# Substitutions in a minibinder against a Deinococcus DinB-like protein

The target is a DinB-like domain-containing protein from Deinococcus.

Target sequence: MSEQHSPRTSGAETFGKAVGHLYLGGPANVSWEQALEGLEGGEAERTPNHLPHSVAQIVAHVQFWQAHLLATLDGHHPQMPEHAGDGWPLPDDWVTLRATFLRDAARLRAVARDPERCAAPDRRGVPLAAMLTNYAGHSVYHLGQVVTVRQALELWPPPGGGDTW

Starting binder sequence: GKIPMSWEDREDLTELYLELLAEAVELAPDAKKKGGKAREKLKAYVKEAKKKLKDAIKKVYKANPQIDEDELDEFYNKYAAELDKIANS

All structures and outcomes here are computed predictions of the interface, and none is a laboratory measurement.

## D to E at position 12

Changing D to E at position 12, in the binder's first helix, is computed to be strongly unfavorable. D12 forms a salt bridge with target R109, whereas the mutant cannot be placed reliably on the target. Because the charge is preserved, the extra methylene is the likely problem, perhaps by moving the carboxylate out of position. The starting design remains the running best.

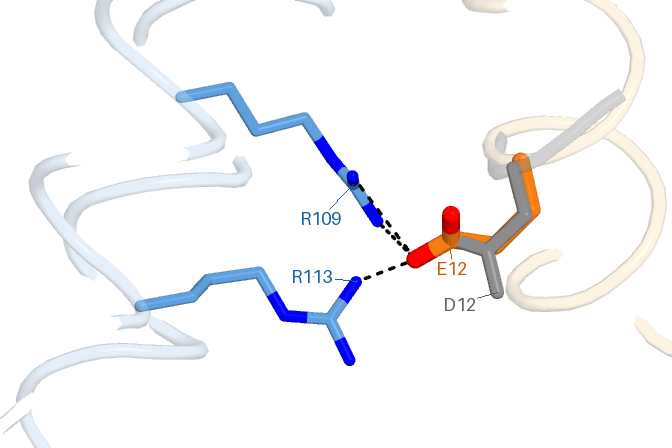
D to E at binder position 12, with the old side chain in gray, the new one in orange, and target R109 and R113 in blue. Dashes in these pictures mark polar contacts in a single prediction; some don't hold up in repeat predictions, and the text doesn't count them.

## A to T at position 22

The mutant with A to T at position 22 ranks worse and is dropped. A22, in helix 1, rests against target R103. T22 keeps that contact and adds a hydrogen bond to the backbone of target A99, while binder E11 gains packing against target L24. These gains do not explain the decline, though threonine's lower helix propensity may contribute.

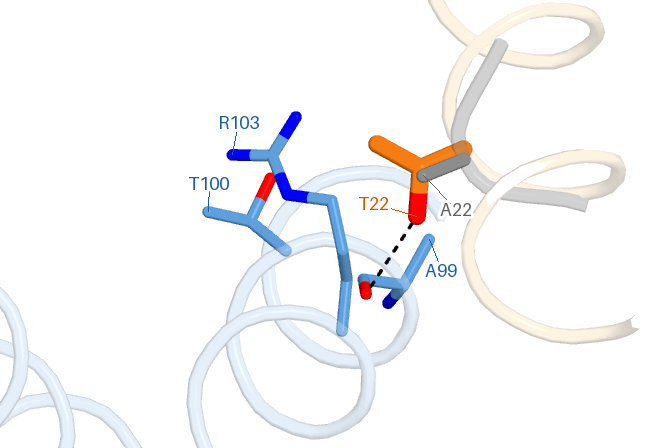
A to T at binder position 22, beside target A99, T100 and R103.

## L to E at position 18

With L to E at position 18, the modelled interaction gets much weaker, and the leucine stays. L18 makes a hydrophobic contact from helix 1 to target L102, and with E18 the prediction settles on no dependable arrangement. A carboxylate is costly to strip of water, which probably makes it a poor partner for this nonpolar spot.

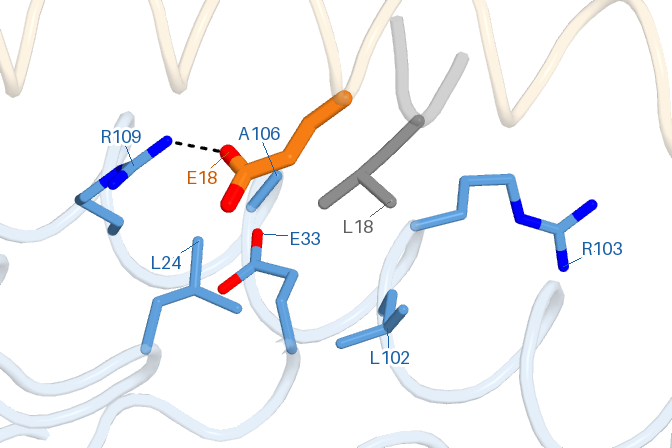
L to E at binder position 18, with nearby target residues including L24, L102 and A106.

## T to R at position 14

Substituting T to R at position 14 is expected to hurt considerably, so it is not carried forward. T14, in helix 1, has no consistent partner in the starting design. R14 lies against target E33 and forms a salt bridge with it. That pairing looks suitable and does not account for the result; the larger side chain may be hard to accommodate here.

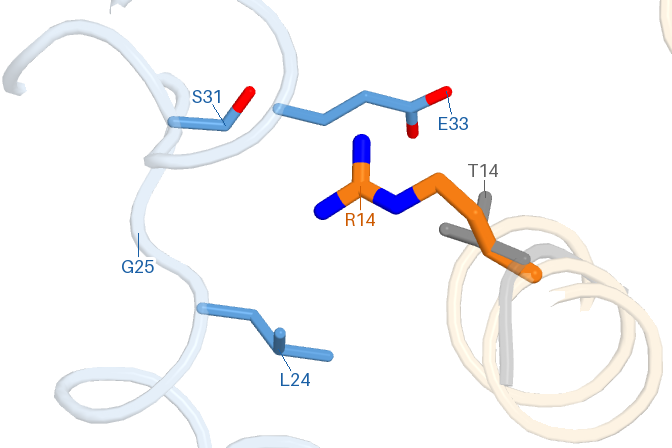
T to R at binder position 14, near target L24, G25, S31 and E33.

## K to V at position 78

In helix 3, K to V at position 78 is computed to be unfavorable and is set aside. K78 forms a salt bridge with target E37, while V78 only packs against target E37 and P159, and the binder shifts on the surface.

The change reaches helix 1. Binder E8 loses its salt bridges to target K17 and R113, and binder E11 and E15 pair with R113 instead. E11 also stops packing against target R109, and binder T14 meets target E33. The lysine's charge pair may therefore help set the orientation of the whole binder.

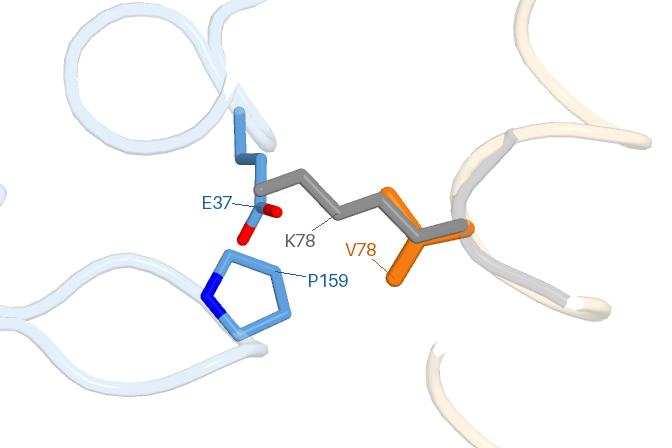
K to V at binder position 78, near target E37 and P159, with the old binder superimposed on the new pose.

## K to H at position 78

The mutant carrying K to H at position 78 ranks far worse, leaving the starting design as the running best. The salt bridge to target E37 gives way to a complex too uncertain to interpret. Histidine, like valine, is shorter than lysine and is largely uncharged at neutral pH, so both mutants suggest a need for a long, positive side chain.

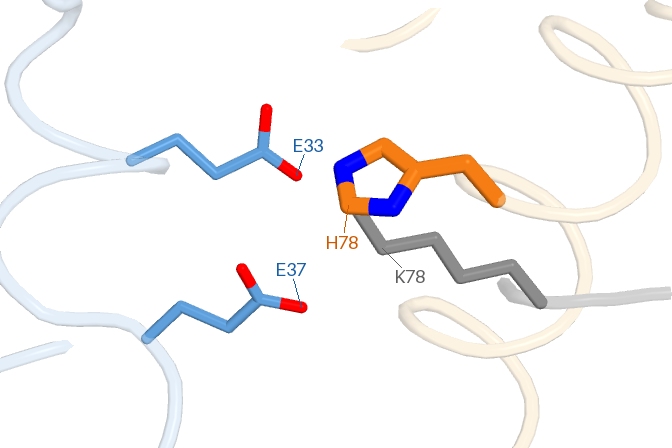
K to H at binder position 78, with target E33 and E37.

## Y to K at position 79

Changing Y to K at position 79 is computed to be strongly favorable, and this mutant becomes the running best. Y79, in helix 3, lies against target E33 and hydrogen bonds to it. K79 makes a salt bridge with that residue instead. Elsewhere, binder E11 gains contact with target L24, and binder E26 loses its salt bridge to target R103.

Binder K78 and K79 now face the acidic pair E37 and E33 on the target. A full positive charge probably complements this patch better than a neutral hydroxyl does.

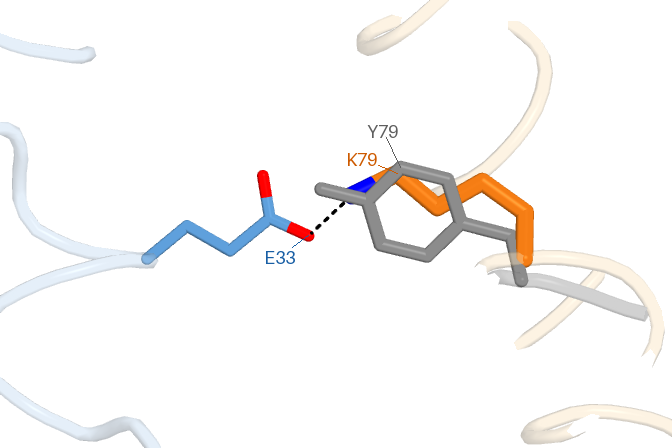
Y to K at binder position 79, with target E33.

## L to I at position 18

The modelled interaction gets much weaker with L to I at position 18, which is not kept. L18 contacts target L102, and I18 touches target L24 and R103 as well. Binder T14 and Y17 come against target E33, and binder E26 again pairs with target R103.

However, binder E19 loses both its packing against target R103 and its salt bridge to target R107, and binder K78 parts from target E37. Branching close to the backbone may change how the helix sits, at the expense of charge pairs farther away.

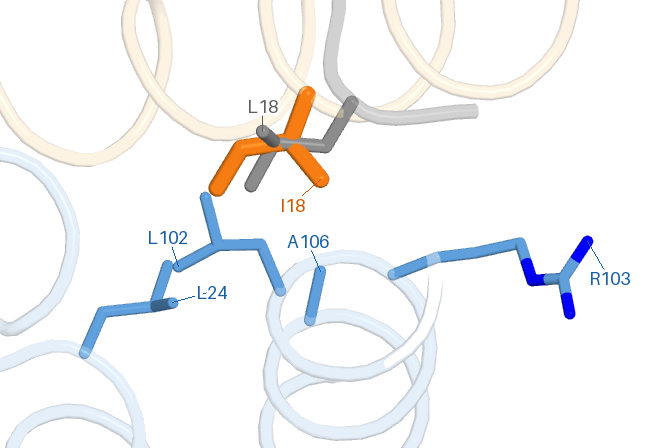
L to I at binder position 18, among target L24, L102, R103 and A106.

## E to G at position 11

The mutant with E to G at position 11 ranks better and becomes the running best, which now carries G11 and K79. E11, in helix 1, packs against target H21, L24 and R109, with a hydrogen bond to H21 and a salt bridge to R109. G11 only grazes L24 and R109.

Its neighbors gain, though. Binder W7 reaches target G25, and binder E8 makes a hydrogen bond to target H21 and a backbone hydrogen bond with target R109. Removing the side chain plausibly lets this end of the helix settle closer, outweighing the lost contacts and glycine's low helix propensity.

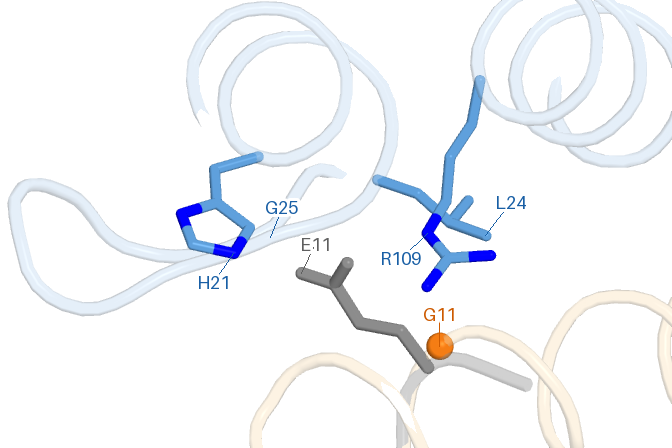
E to G at binder position 11, near target H21, L24, G25 and R109.

## V to I at position 25

Substituting V to I at position 25 is expected to hurt, and the valine is retained. V25, late in helix 1, sits against target V95, T96 and A99. I25 keeps only the V95 contact, and binder E8 loses its salt bridge to target R113. The added methylene seems to spoil a close fit.

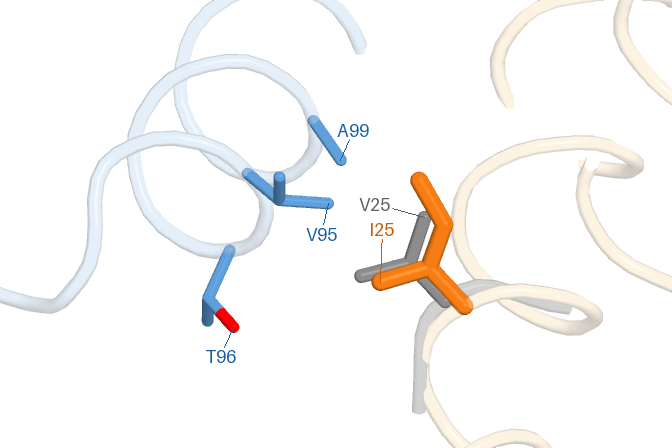
V to I at binder position 25, beside target V95, T96 and A99.

## G to Q at position 11

With G to Q at position 11, the modelled interaction gets weaker, so the running best is unchanged. Q11 packs against target L24 and R109, which glycine only brushes. The binder meanwhile loses the backbone hydrogen bond from E8 to target R109, the salt bridge from D12 to target R113, and the contact of T14 with target L24. This fits the idea that a side chain here holds its neighbors away from the surface.

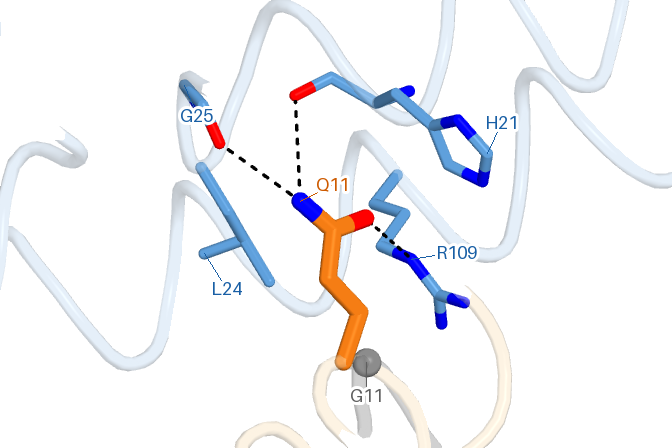
G to Q at binder position 11, with target H21, L24, G25 and R109.

## K to N at position 85

The mutant with K to N at position 85 ranks about the same and is not adopted. K85, near the end of helix 3, makes only glancing contact with target E40, and N85 has no regular partner. Binder E8 loses its salt bridge to target R113 at no evident cost. Position 85 appears to be peripheral.

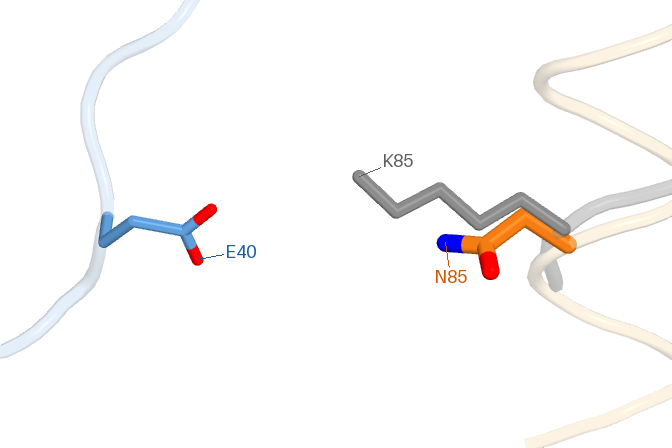
K to N at binder position 85, near target E40.

## T to I at position 14

Changing T to I at position 14 is computed to be unfavorable, and threonine stays. In the running best, T14 rests against target L24. I14 does the same, so the contacts offer no explanation. Both isoleucine and arginine are larger than threonine and lack its hydroxyl, which suggests a preference for a small polar residue.

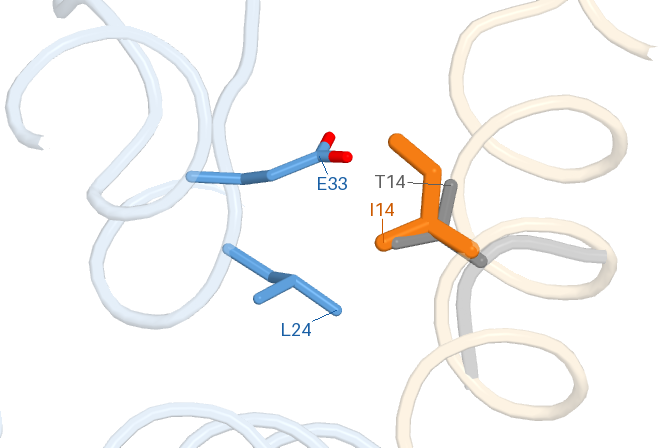
T to I at binder position 14, with target L24 and E33.

## K to R at position 85

Substituting K to R at position 85 is expected to make little difference, and the running best stands. R85 keeps the positive charge but does not turn lysine's marginal contact with target E40 into a lasting one. As with asparagine, the salt bridge from binder E8 to target R113 disappears. Charge at position 85 seems to matter little.

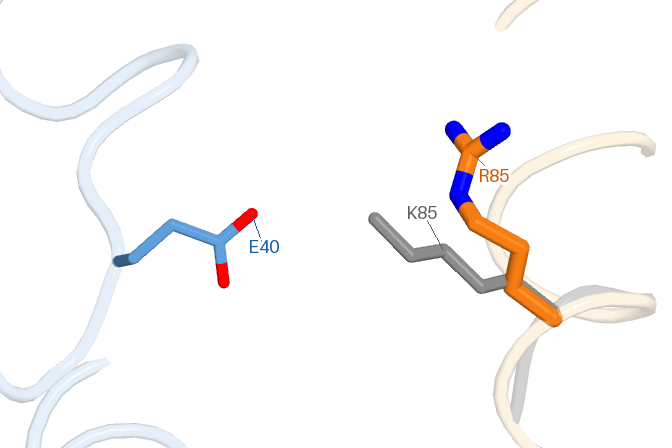
K to R at binder position 85, with target E40.

## E to Y at position 8

The mutant carrying E to Y at position 8 ranks far worse and is discarded. E8, early in helix 1, packs against target K17 and R113, forms a salt bridge with R113, and hydrogen bonds to target H21. Y8 retains just the K17 contact and the backbone hydrogen bond with target R109.

Packing is also lost between binder W7 and target G25, binder T14 and target L24, and binder E15 and target R109. A bulky neutral ring probably both matches this basic patch poorly and disturbs the seating of the helix.

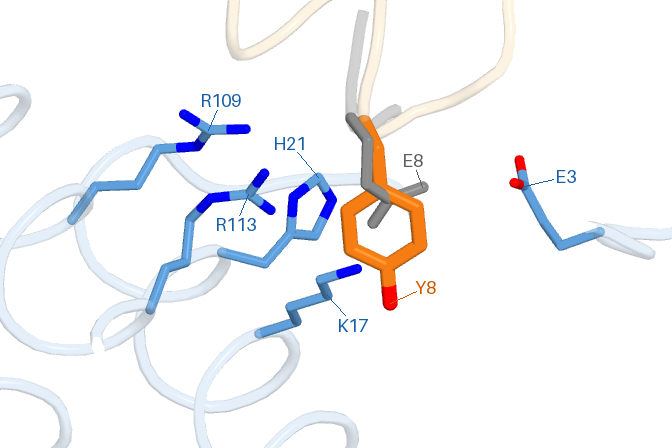
E to Y at binder position 8, with target residues including K17, H21, R109 and R113.

## G to Y at position 11

Changing G to Y at position 11 is expected to hurt severely, so glycine is kept. G11 lies just within reach of target L24 and R109, whereas the tyrosine mutant has no trustworthy placement. Together with glutamate and glutamine, this suggests that there is little room here, least of all for a rigid ring.

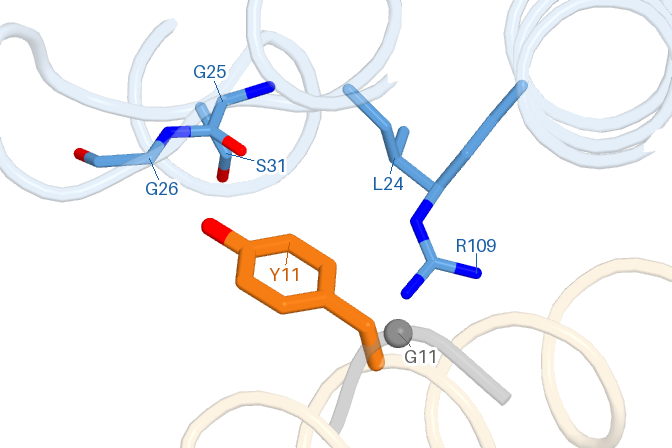
G to Y at binder position 11, among target L24, G25, G26, S31 and R109.

## E to D at position 8

The modelled interaction is essentially unchanged by E to D at position 8, and the running best keeps E8. D8 preserves the packing against target K17, the salt bridge to target R113 and the backbone hydrogen bond with target R109, and adds a salt bridge to K17. It gives up the hydrogen bond to target H21 and the packing against R113, and binder D12 no longer pairs with R113. These changes appear to balance, so either acid suits the site.

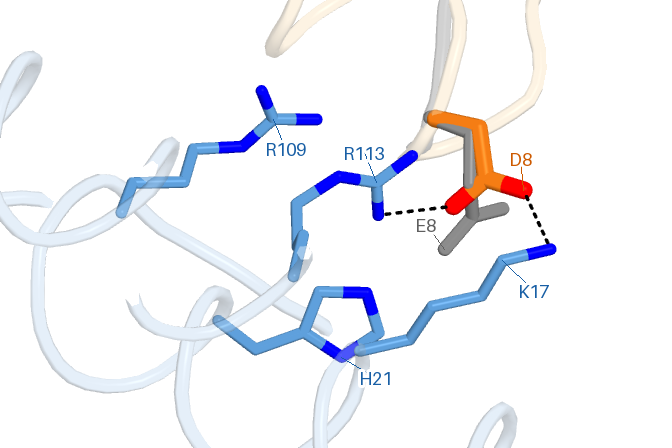
E to D at binder position 8, near target K17, H21, R109 and R113.

## E to W at position 8

Substituting E to W at position 8 is computed to be unfavorable and is not carried forward. W8 lies against target K17 and A18 and keeps the backbone hydrogen bond with target R109, but lacks glutamate's contacts with target H21 and R113. Binder W7 comes away from target G25 and G26, and binder E15 stops packing against target R109.

Both aromatics rank below both acids, which points to a preference for a modestly sized negative residue. The contacts do not clearly show why tryptophan costs less than tyrosine.

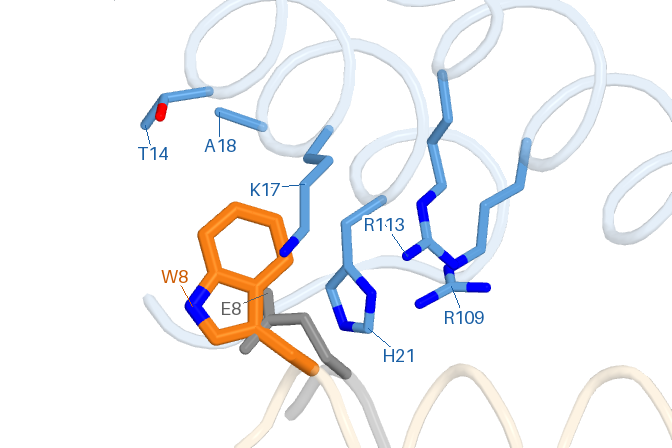
E to W at binder position 8, with target residues including K17, A18, H21 and R113.

## E to G at position 11 with Y to K at position 79

The best design overall carries these two substitutions. It ranks far better than the starting design, and its interface is predicted with confidence.

Final binder sequence: GKIPMSWEDRGDLTELYLELLAEAVELAPDAKKKGGKAREKLKAYVKEAKKKLKDAIKKVYKANPQIDEDELDEFYNKKAAELDKIANS

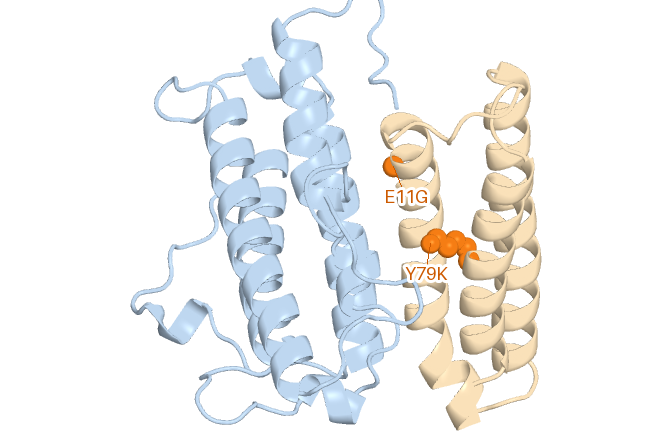
The final complex, with the target in pale blue, the binder in pale orange, and the substitutions at positions 11 and 79 as orange spheres.

## What the predictions favor against this target

The predictions favor a binder that matches a basic patch, a nonpolar strip and an acidic patch on the target. In helix 1, binder E8, D12 and E15 meet target R109 and R113, and binder E19 pairs with target R107. Position 8 accepts either acid, while position 12 strongly prefers D to E. In helix 3, lysines at 78 and 79 supply long positive side chains for target E37 and E33.

For packing, the favored arrangement has binder L18 against target L24 and L102, and binder V25 against target V95, T96 and A99. Binder W7 covers target H21 and the G25 to P27 loop, although, like E15 and E19, it is never varied. Small residues are preferred alongside these contacts: G at 11, T at 14 and A at 22. Position 85 tolerates both substitutions tried.

The predictions argue against aromatics at binder position 8, added bulk at 11, 14, 22 or 25, an acid or isoleucine at 18, and loss of the positive charge at 78. Extra contacts at one residue are a poor guide, since they can come at the expense of the rest of the modelled interface.